# Designing an antibody Fv against small nuclear ribonucleoprotein Sm D2

Target, Sm D2 (residues written without a prefix): MTATRNHSQVLINCRNNRKLLARVKAFDRHCNMVLENVKEMWTEKSGKDGKKGVNKDRFISKMFLRGDSVILVLLS

Starting Fv (heavy H: and light L:, each numbered sequentially): VH: QVQLVQSGAEVKKPGASVKVSCKAFGYIFLLHYMHWVRQAPGQGLEWVGWIDPMNLDTRYAQKFQGRVTMTRDTSISTAYMELSRLRSDDTAVYYCARANTLKNYALDSWGQGTMVTVSS VL: DIQMTQSPSSVSASVGDRVTIACQASQYVEKDLNWYQQRPGKAPQLLIYAASNLQSGVPSRFSGSGSGTDFTLTINSLQPEDFATYYCQQDLYYPWTFGGGTKLEIK

Predicted starting complex, target first:
């Protein structure tokens, strides 16, 4: 697992329709990641046709993200 | 600060297409939806649709469905709106506007507008 | 489509006045109602989001209230820069729809 020095924020698009705004503490060649200060964001769909979805978020102080869950990583 | 800079004015004939660009500065481009809103001369505001630049999901007002396409280029933080089969009543200023997902989708930053004139 | 009806369509007022602008939705829109200011020849600017939340950088003389179908924008102690057109907009049900606007003119 490669540790990062700059602790930059990244935006991660995940296969479970979750977006993660987080600092990458470490990663490996398979895109497995140790993340910290994670803001997890998603939209819960409304049951009514034509109604906008509700944005949700939660804070996760530290998490491990499997590389096979990652669609896209964007540097900020 | 957040800034949206749009392409210049266009003059088109009926039946043509127009593609307006909107370059974003000062925020994470893929975090927020981009909306397009138009305003005919002397008239109010009309919502055209939005794009989620993360996954290219789109939503268009029904009256534009089939004539509008919204796209983006992440490498240059730019959104596009293309409107085809133009009619004279498409003459309007077209604005891009960021919907802030952290402020309940409010349109908290607007481009300067692009005048599209459709005349024979 | 949800119709947004603003009243009055225009108002003439003096610097220092208090002005109230009403916005009525044809259907219940909860608190998903935004207010925008548009100065002549300029793009709209967000004033109020979610009925009552002041956008950062907007002077405290602006306030919004209401929920459901009836909403109000209030401007206390008008300043010269407040003479503009004001739009309400609902963002609960697609398509997003705007009110017809209220033009605030100097008396």
């Amino acid at each position: 697992m490669t540790a990062t020095r700059n602790h930059s924020q990244v935006l991660i698009n995940c296969r479970n329709n979750r977006k993660l705004l987080a600092r990458v503490k470490a990663f490996d060649r398979h895109c497995n990641m140790v993340l910290e200060n994670v803001k997890e964001m998603w939209t819960e769909k409304s049951g009514k046709d034509g109604k906008k979805g509700v944005n949700k978020d939660r804070f996760i102080s530290k998490m491990f993200l499997r590389g096979d869950s990652v669609i896209l990583v964007l540097l900020s | 600060q957040v800034q949206l800079v749009q392409s210049g004015a266009e003059v088109k004939k009926p039946g043509a297409s127009v593609k307006v660009s909107c370059k974003a500065f000062g925020y994470i481009f893929l975090l927020h939806y981009m909306h397009w809103v138009r305003q005919a001369p002397g008239q109010g505001l009309e919502w055209v649709g939005w794009i989620d630049p993360m996954n290219l999901d789109t939503r268009y007002a029904q009256k534009f469905q089939g004539r509008v396409t919204m796209t983006r280029d992440t490498s240059i933080s730019t959104a596009y709106m293309e409107l085809s089969r133009l009619r004279s009543d498409d003459t309007a200023v077209y604005y891009c506007a960021r919907a802030n997902t952290l402020k309940n989708y409010a349109l908290d930053s607007w481009g300067q507008g692009t005048m599209v004139t459709v005349s024979s | 489509d949800i119709q947004m009806t603003q009243s009055p369509s225009s108002v003439s007022a003096s610097v220092g006045d208090r002005v109230t602008i009403a916005c009525q939705a044809s259907q219940y829109v909860e608190k998903d109602l935004n207010w925008y200011q548009q100065r002549p020849g300029k793009a709209p600017q967000l004033l109020i989001y979610a009925a009552s939340n002041l956008q950062s950088g907007v002077p405290s003389r602006f306030s919004g209230s209401g929920s459901g179908t009836d909403f109000t924008l209030t401007i206390n102690s008008l300043q010269p820069e407040d003479f503009a057109t004001y739009y309400c907009q609902q963002d609960l049900y697609y398509p997003w729809t705007f009110g017809g606007g209220t033009k605030l003119e100097i008396k």

Every structure and binding outcome here is computed rather than measured.

## Design 1: H:L30V/H:N104Y/L:Y93Q

Q: Does H:L30V/H:N104Y/L:Y93Q make binding tighter, looser or the same?

A: Looser, by prediction. The mutations shrink a CDR-H1 side chain, add a ring to CDR-H3 and remove one from CDR-L3. Neither version docks reliably, so contacts cannot explain the result. The starting Fv remains the parent, the best design so far.

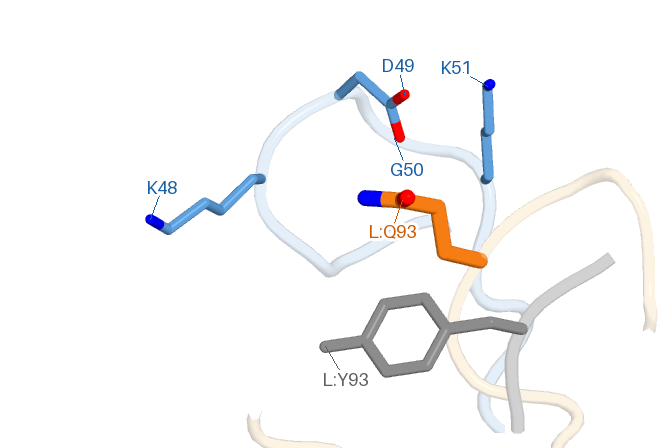
L:Y93Q near target K48, D49, G50 and K51, with the old side chain gray, the new one orange and target residues blue. Dashes in these pictures mark polar contacts in a single prediction; a bond that most other predictions lack is treated as absent in the text.

## Design 2: L:Y94T

Q: What does L:Y94T do to binding?

A: Predicted binding weakens, and the parent stays. A small, branched side chain replaces a CDR-L3 aromatic, with no trustworthy pose to show what is lost.

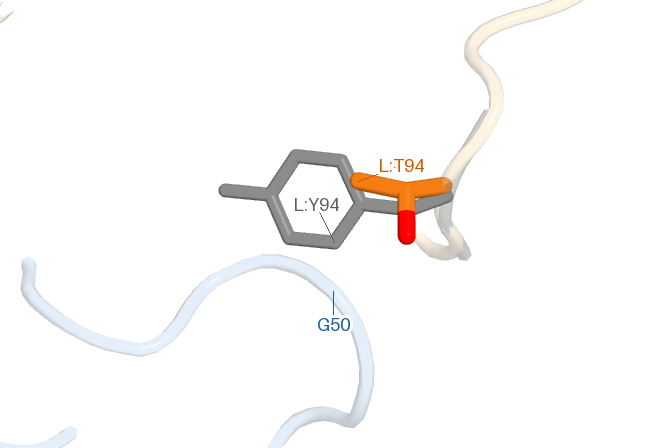
L:Y94T near target G50, with the old binder overlaid on the new pose.

## Design 3: L:L92I/L:Y93I/L:Y94F

Q: How should L:L92I/L:Y93I/L:Y94F affect complex formation?

A: It is predicted to be disfavoured, so the mutations are dropped. CDR-L3 loses two hydroxyls and becomes greasier, but its placement remains uncertain.

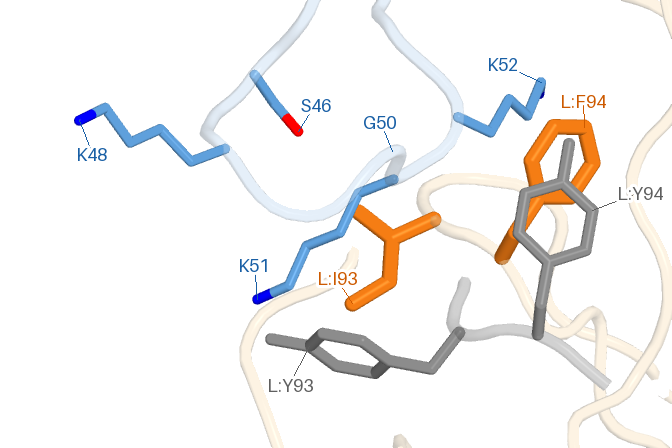
L:Y93I/L:Y94F with target S46, K48, G50, K51 and K52.

## Design 4: H:I28N/H:L30D/L:Y94T

Q: What is the verdict on H:I28N/H:L30D/L:Y94T: tighter, looser or the same?

A: Looser in the model, and the parent stays. Two hydrophobic CDR-H1 residues turn polar alongside L:Y94T, and no dependable contacts explain the effect.

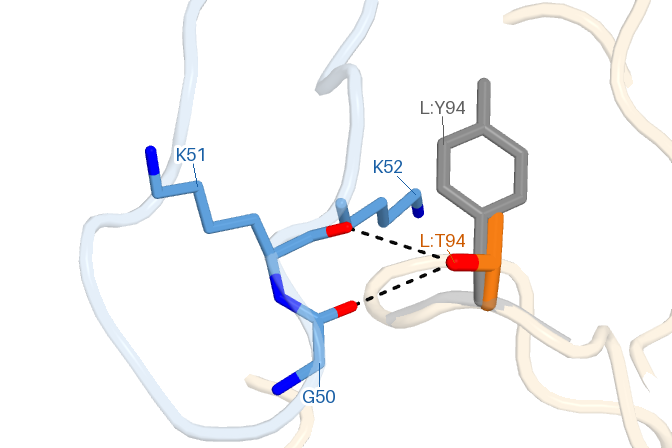
L:Y94T near target G50, K51 and K52, with the old binder overlaid on the new pose.

## Design 5: L:W96T

Q: What consequence does L:W96T have for binding?

A: Computed binding becomes weaker, so tryptophan stays. Its large ring may support CDR-L3 or meet the target, but the docking is too uncertain to tell.

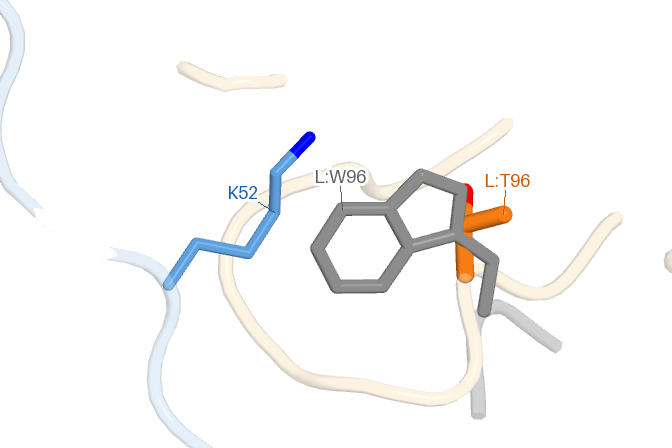
L:W96T beside target K52.

## Design 6: L:Y94R

Q: What do you predict for complex formation with L:Y94R?

A: The model disfavours it, again without a reliable pose, and the parent stays. Both threonine and arginine fall short here, suggesting that tyrosine offers something they lack.

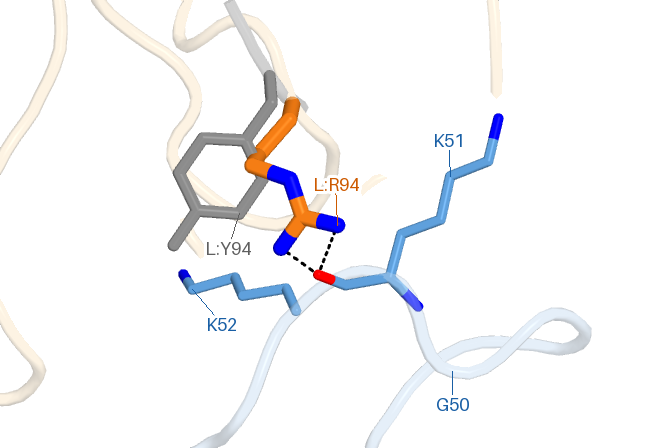
L:Y94R with target G50, K51 and K52.

## Design 7: H:M54F

Q: Is binding tighter, looser or the same with H:M54F?

A: About the same, by prediction. A flexible hydrophobic side chain in CDR-H2 becomes a rigid one, and neither version settles convincingly on the target. Methionine stays.

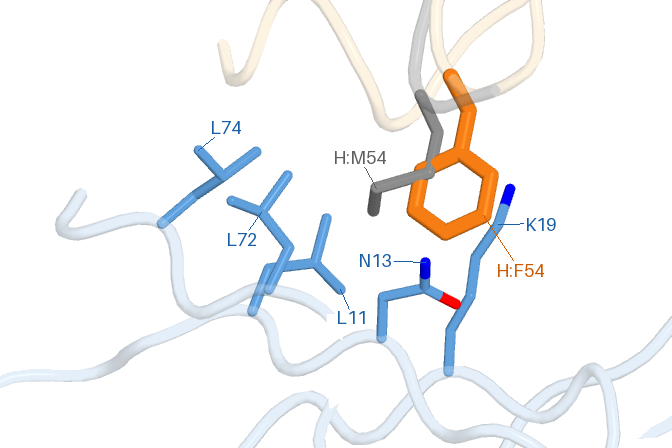
H:M54F with target L11, N13, K19, L72 and L74.

## Design 8: H:L30G

Q: How does H:L30G change binding?

A: Predicted binding becomes stronger, making this the new parent. A credible pose now appears, with H:G30 in CDR-H1 just grazing target strand residues L11, K19 and L74. Glycine contributes little contact, so the gain probably comes from removing bulk or freeing the loop's backbone.

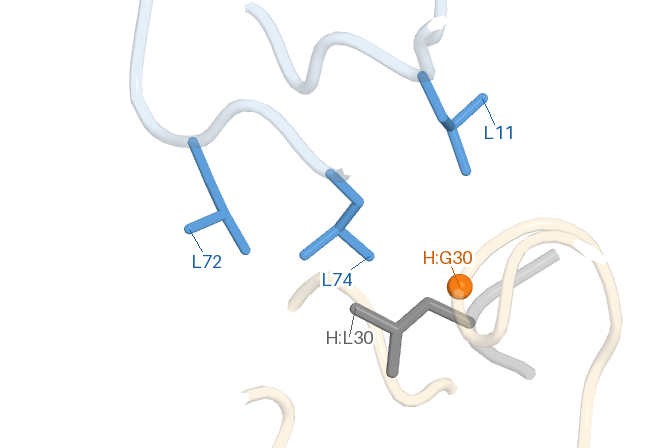
H:L30G with target L11, L72 and L74.

## Design 9: H:G30K/H:L102V/L:Y94R

Q: How should complex formation respond to H:G30K/H:L102V/L:Y94R?

A: It is predicted to be strongly disfavoured, and the parent stays. In the parent, H:G30 lies close to the target's strands, H:L102 brushes K39, and L:Y94 rests against K52 while forming a backbone hydrogen bond with G50. The variant has no reliable pose. Renewed bulk in CDR-H1 and the missing tyrosine are both plausible causes.

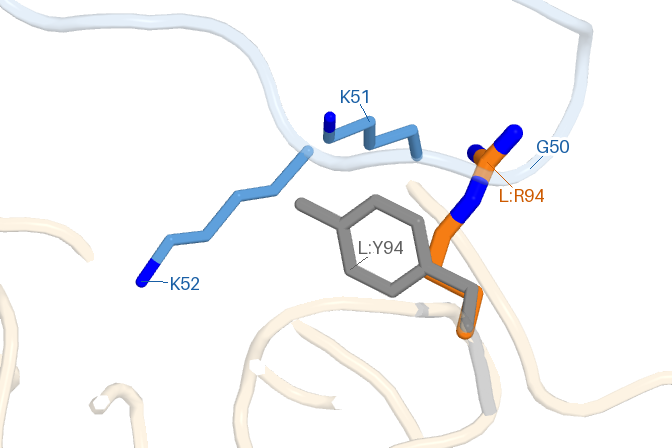
L:Y94R near target G50, K51 and K52, with the variant overlaid on the parent's pose.

## Design 10: H:D52E/L:L92Y/L:W96T

Q: Tighter, looser or the same with H:D52E/L:L92Y/L:W96T?

A: Far looser in the model, so all three are dropped. The parent's H:D52 forms a salt bridge with K19, L:L92 lies against K51 and hydrogen-bonds to K52's backbone, and L:W96 skims K52. The variant no longer docks convincingly, and no single mutation can be blamed.

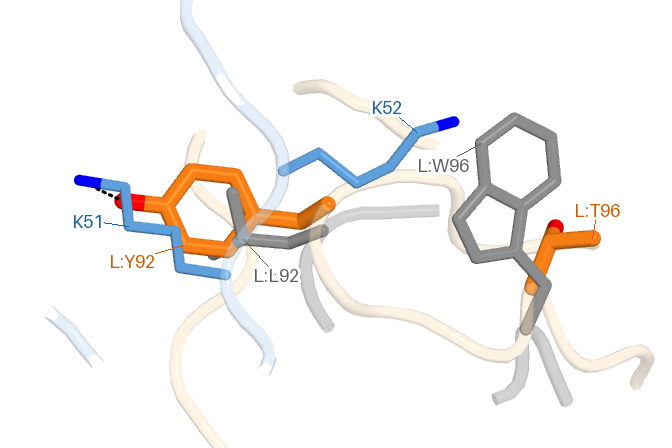
L:L92Y/L:W96T with target K51 and K52.

## Design 11: H:Y105E

Q: What does H:Y105E do to binding?

A: Predicted binding becomes much stronger, and this is the new parent. The CDR-H3 tyrosine leans on K52 and N55 and hydrogen-bonds to N55. Glutamate gives up that packing but keeps a hydrogen bond to N55, while L:L92 gains packing against K52. Negative charge likely suits the nearby lysine-rich target loop.

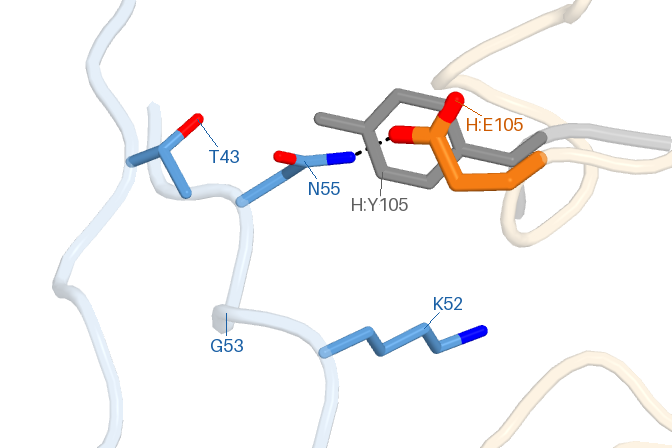
H:Y105E with target T43, K52, G53 and N55.

## Design 12: H:G30W

Q: What do you expect for complex formation with H:G30W?

A: It is predicted to be strongly disfavoured, so glycine stays. Tryptophan presses against L11 and L74, which glycine only grazes. However, H:I28 loses its packing with L11 and S76, and H:L31 with M41. The ring seems to prop its neighbours away from the target.

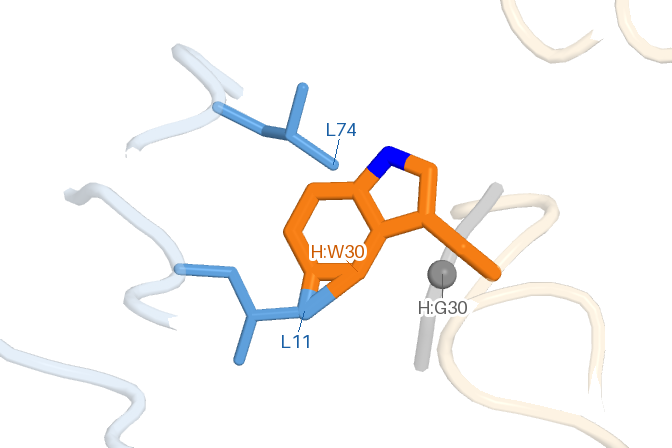
H:G30W with target L11 and L74.

## Design 13: H:Y33K/H:D57E/L:L92D

Q: Does H:Y33K/H:D57E/L:L92D leave binding tighter, looser or the same?

A: Tighter, by prediction, and all three carry forward. L:D92 trades leucine's packing against K51 and K52 for a salt bridge with K51, keeping the backbone bond to K52. L:Y93 and L:Y94 settle against G50, though L:Y94 leaves K52.

H:Y33 brushes K19 and T43 in the parent, whereas H:K33 has no stable partner, and H:E57 skims K45 as aspartate does. The salt bridge is an appealing explanation, but no design isolates it.

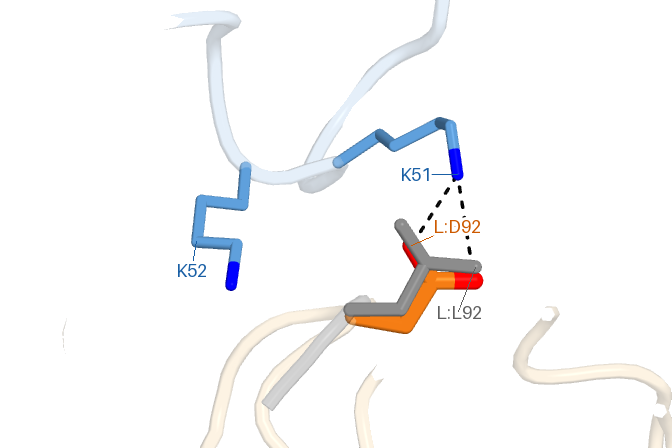
L:L92D with target K51 and K52.

## Design 14: H:D52A/H:R59N/L:Y94H

Q: What consequence does H:D52A/H:R59N/L:Y94H have for binding?

A: Computed binding becomes much weaker, and the parent stays. Alanine cannot make H:D52's salt bridge with K19. The other mutations replace H:R59, which grazes G50, and L:Y94, which nestles against G50 and bonds to its backbone. The pose becomes unreliable, and any of the three could contribute.

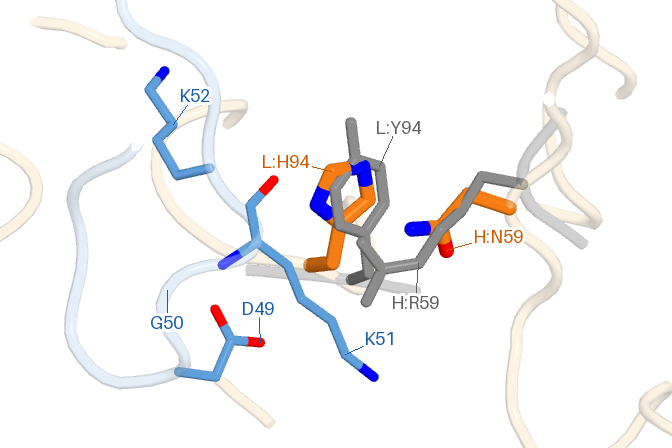
H:R59N/L:Y94H with target D49, G50, K51 and K52.

## Design 15: H:G30L/H:E105Y/L:Y94T

Q: How should H:G30L/H:E105Y/L:Y94T affect complex formation?

A: It is predicted to be strongly disfavoured, so the parent stays. Bulk returns beside L11 and L74, the acid contacting K52 and N55 disappears, and so does the ring against G50. No credible pose remains, plausibly because two earlier gains are reversed alongside a mutation already unfavourable alone.

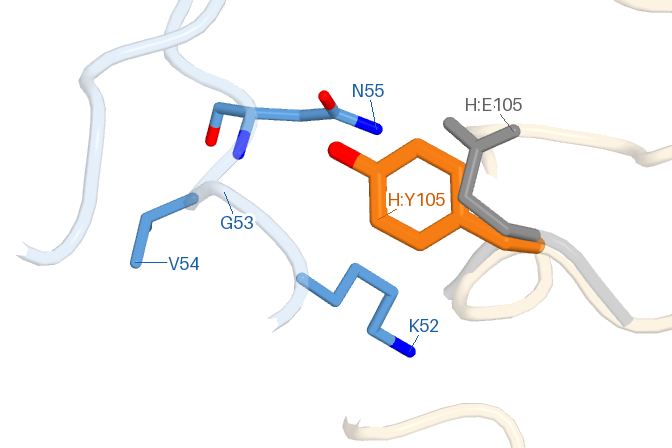
H:E105Y near target K52, G53, V54 and N55, with the variant overlaid on the parent's pose.

## Design 16: H:M54W

Q: What is the verdict on H:M54W: tighter, looser or the same?

A: Far looser in the model, so methionine stays. It fits against L11, I12, N13, K19, L72 and L74. Tryptophan loses L72 and L74, despite adding a hydrogen bond to N13 while H:T101 gains a backbone hydrogen bond with target N55.

Those bonds apparently cannot repay the lost hydrophobic packing. Phenylalanine is roughly neutral in the poorly docked starting Fv, so the trouble may be tryptophan's size rather than rings in general.

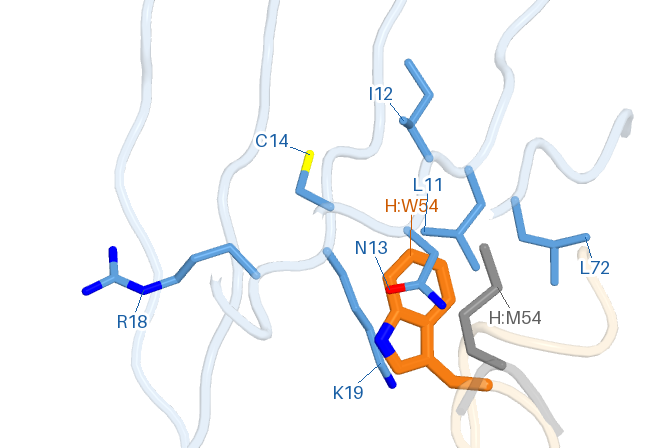
H:M54W with target L11, I12, N13, C14, R18, K19 and L72.

## The final design: H:L30G/H:Y33K/H:D57E/H:Y105E/L:L92D

Design 13 is the best overall. It is predicted to bind far better than the starting Fv, with moderate confidence in its interface.

Final sequence: VH: QVQLVQSGAEVKKPGASVKVSCKAFGYIFGLHKMHWVRQAPGQGLEWVGWIDPMNLETRYAQKFQGRVTMTRDTSISTAYMELSRLRSDDTAVYYCARANTLKNEALDSWGQGTMVTVSS VL: DIQMTQSPSSVSASVGDRVTIACQASQYVEKDLNWYQQRPGKAPQLLIYAASNLQSGVPSRFSGSGSGTDFTLTINSLQPEDFATYYCQQDDYYPWTFGGGTKLEIK

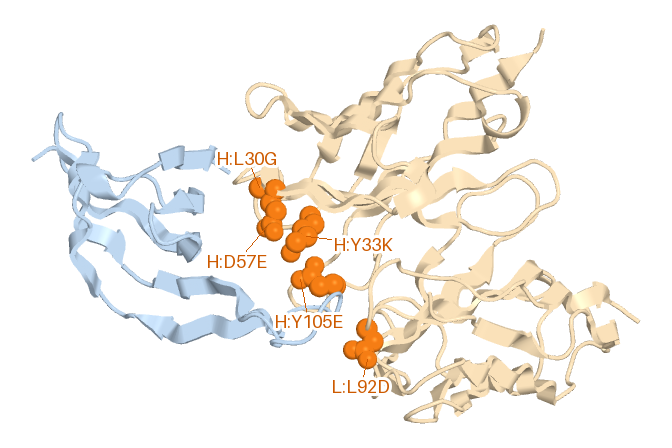
The final complex, with the target pale blue, the binder pale orange and side chains that differ from the start as orange spheres.

## What Sm D2 wants from a binder

At the target's lysine-rich loop, the predictions favour acids. L:E30 and L:D92 form salt bridges with K51, L:D32 and L:D91 pair with K52, and H:E105 lies against K52 while hydrogen-bonding to N55. H:N104 also hydrogen-bonds to K52. The aromatics L:Y93, L:Y94 and L:W96 cover G50 through K52, supported by backbone bonds from CDR-L3.

On the strands, they favour hydrophobic side chains that fit without crowding. Flexible H:M54 reaches across L11, L72 and L74, H:I28 and H:L31 meet L11, and framework H:T74 meets L74. Tiny H:G30 appears to let CDR-H1 sit close. At the patch's polar edge, H:D52 pairs with K19 and H:N55 hydrogen-bonds to N17.

The predictions argue against bulk in place of H:G30, tryptophan in place of H:M54, and removing the rings of L:Y94 or L:W96. An added contact can cost more than it brings when it displaces neighbouring ones.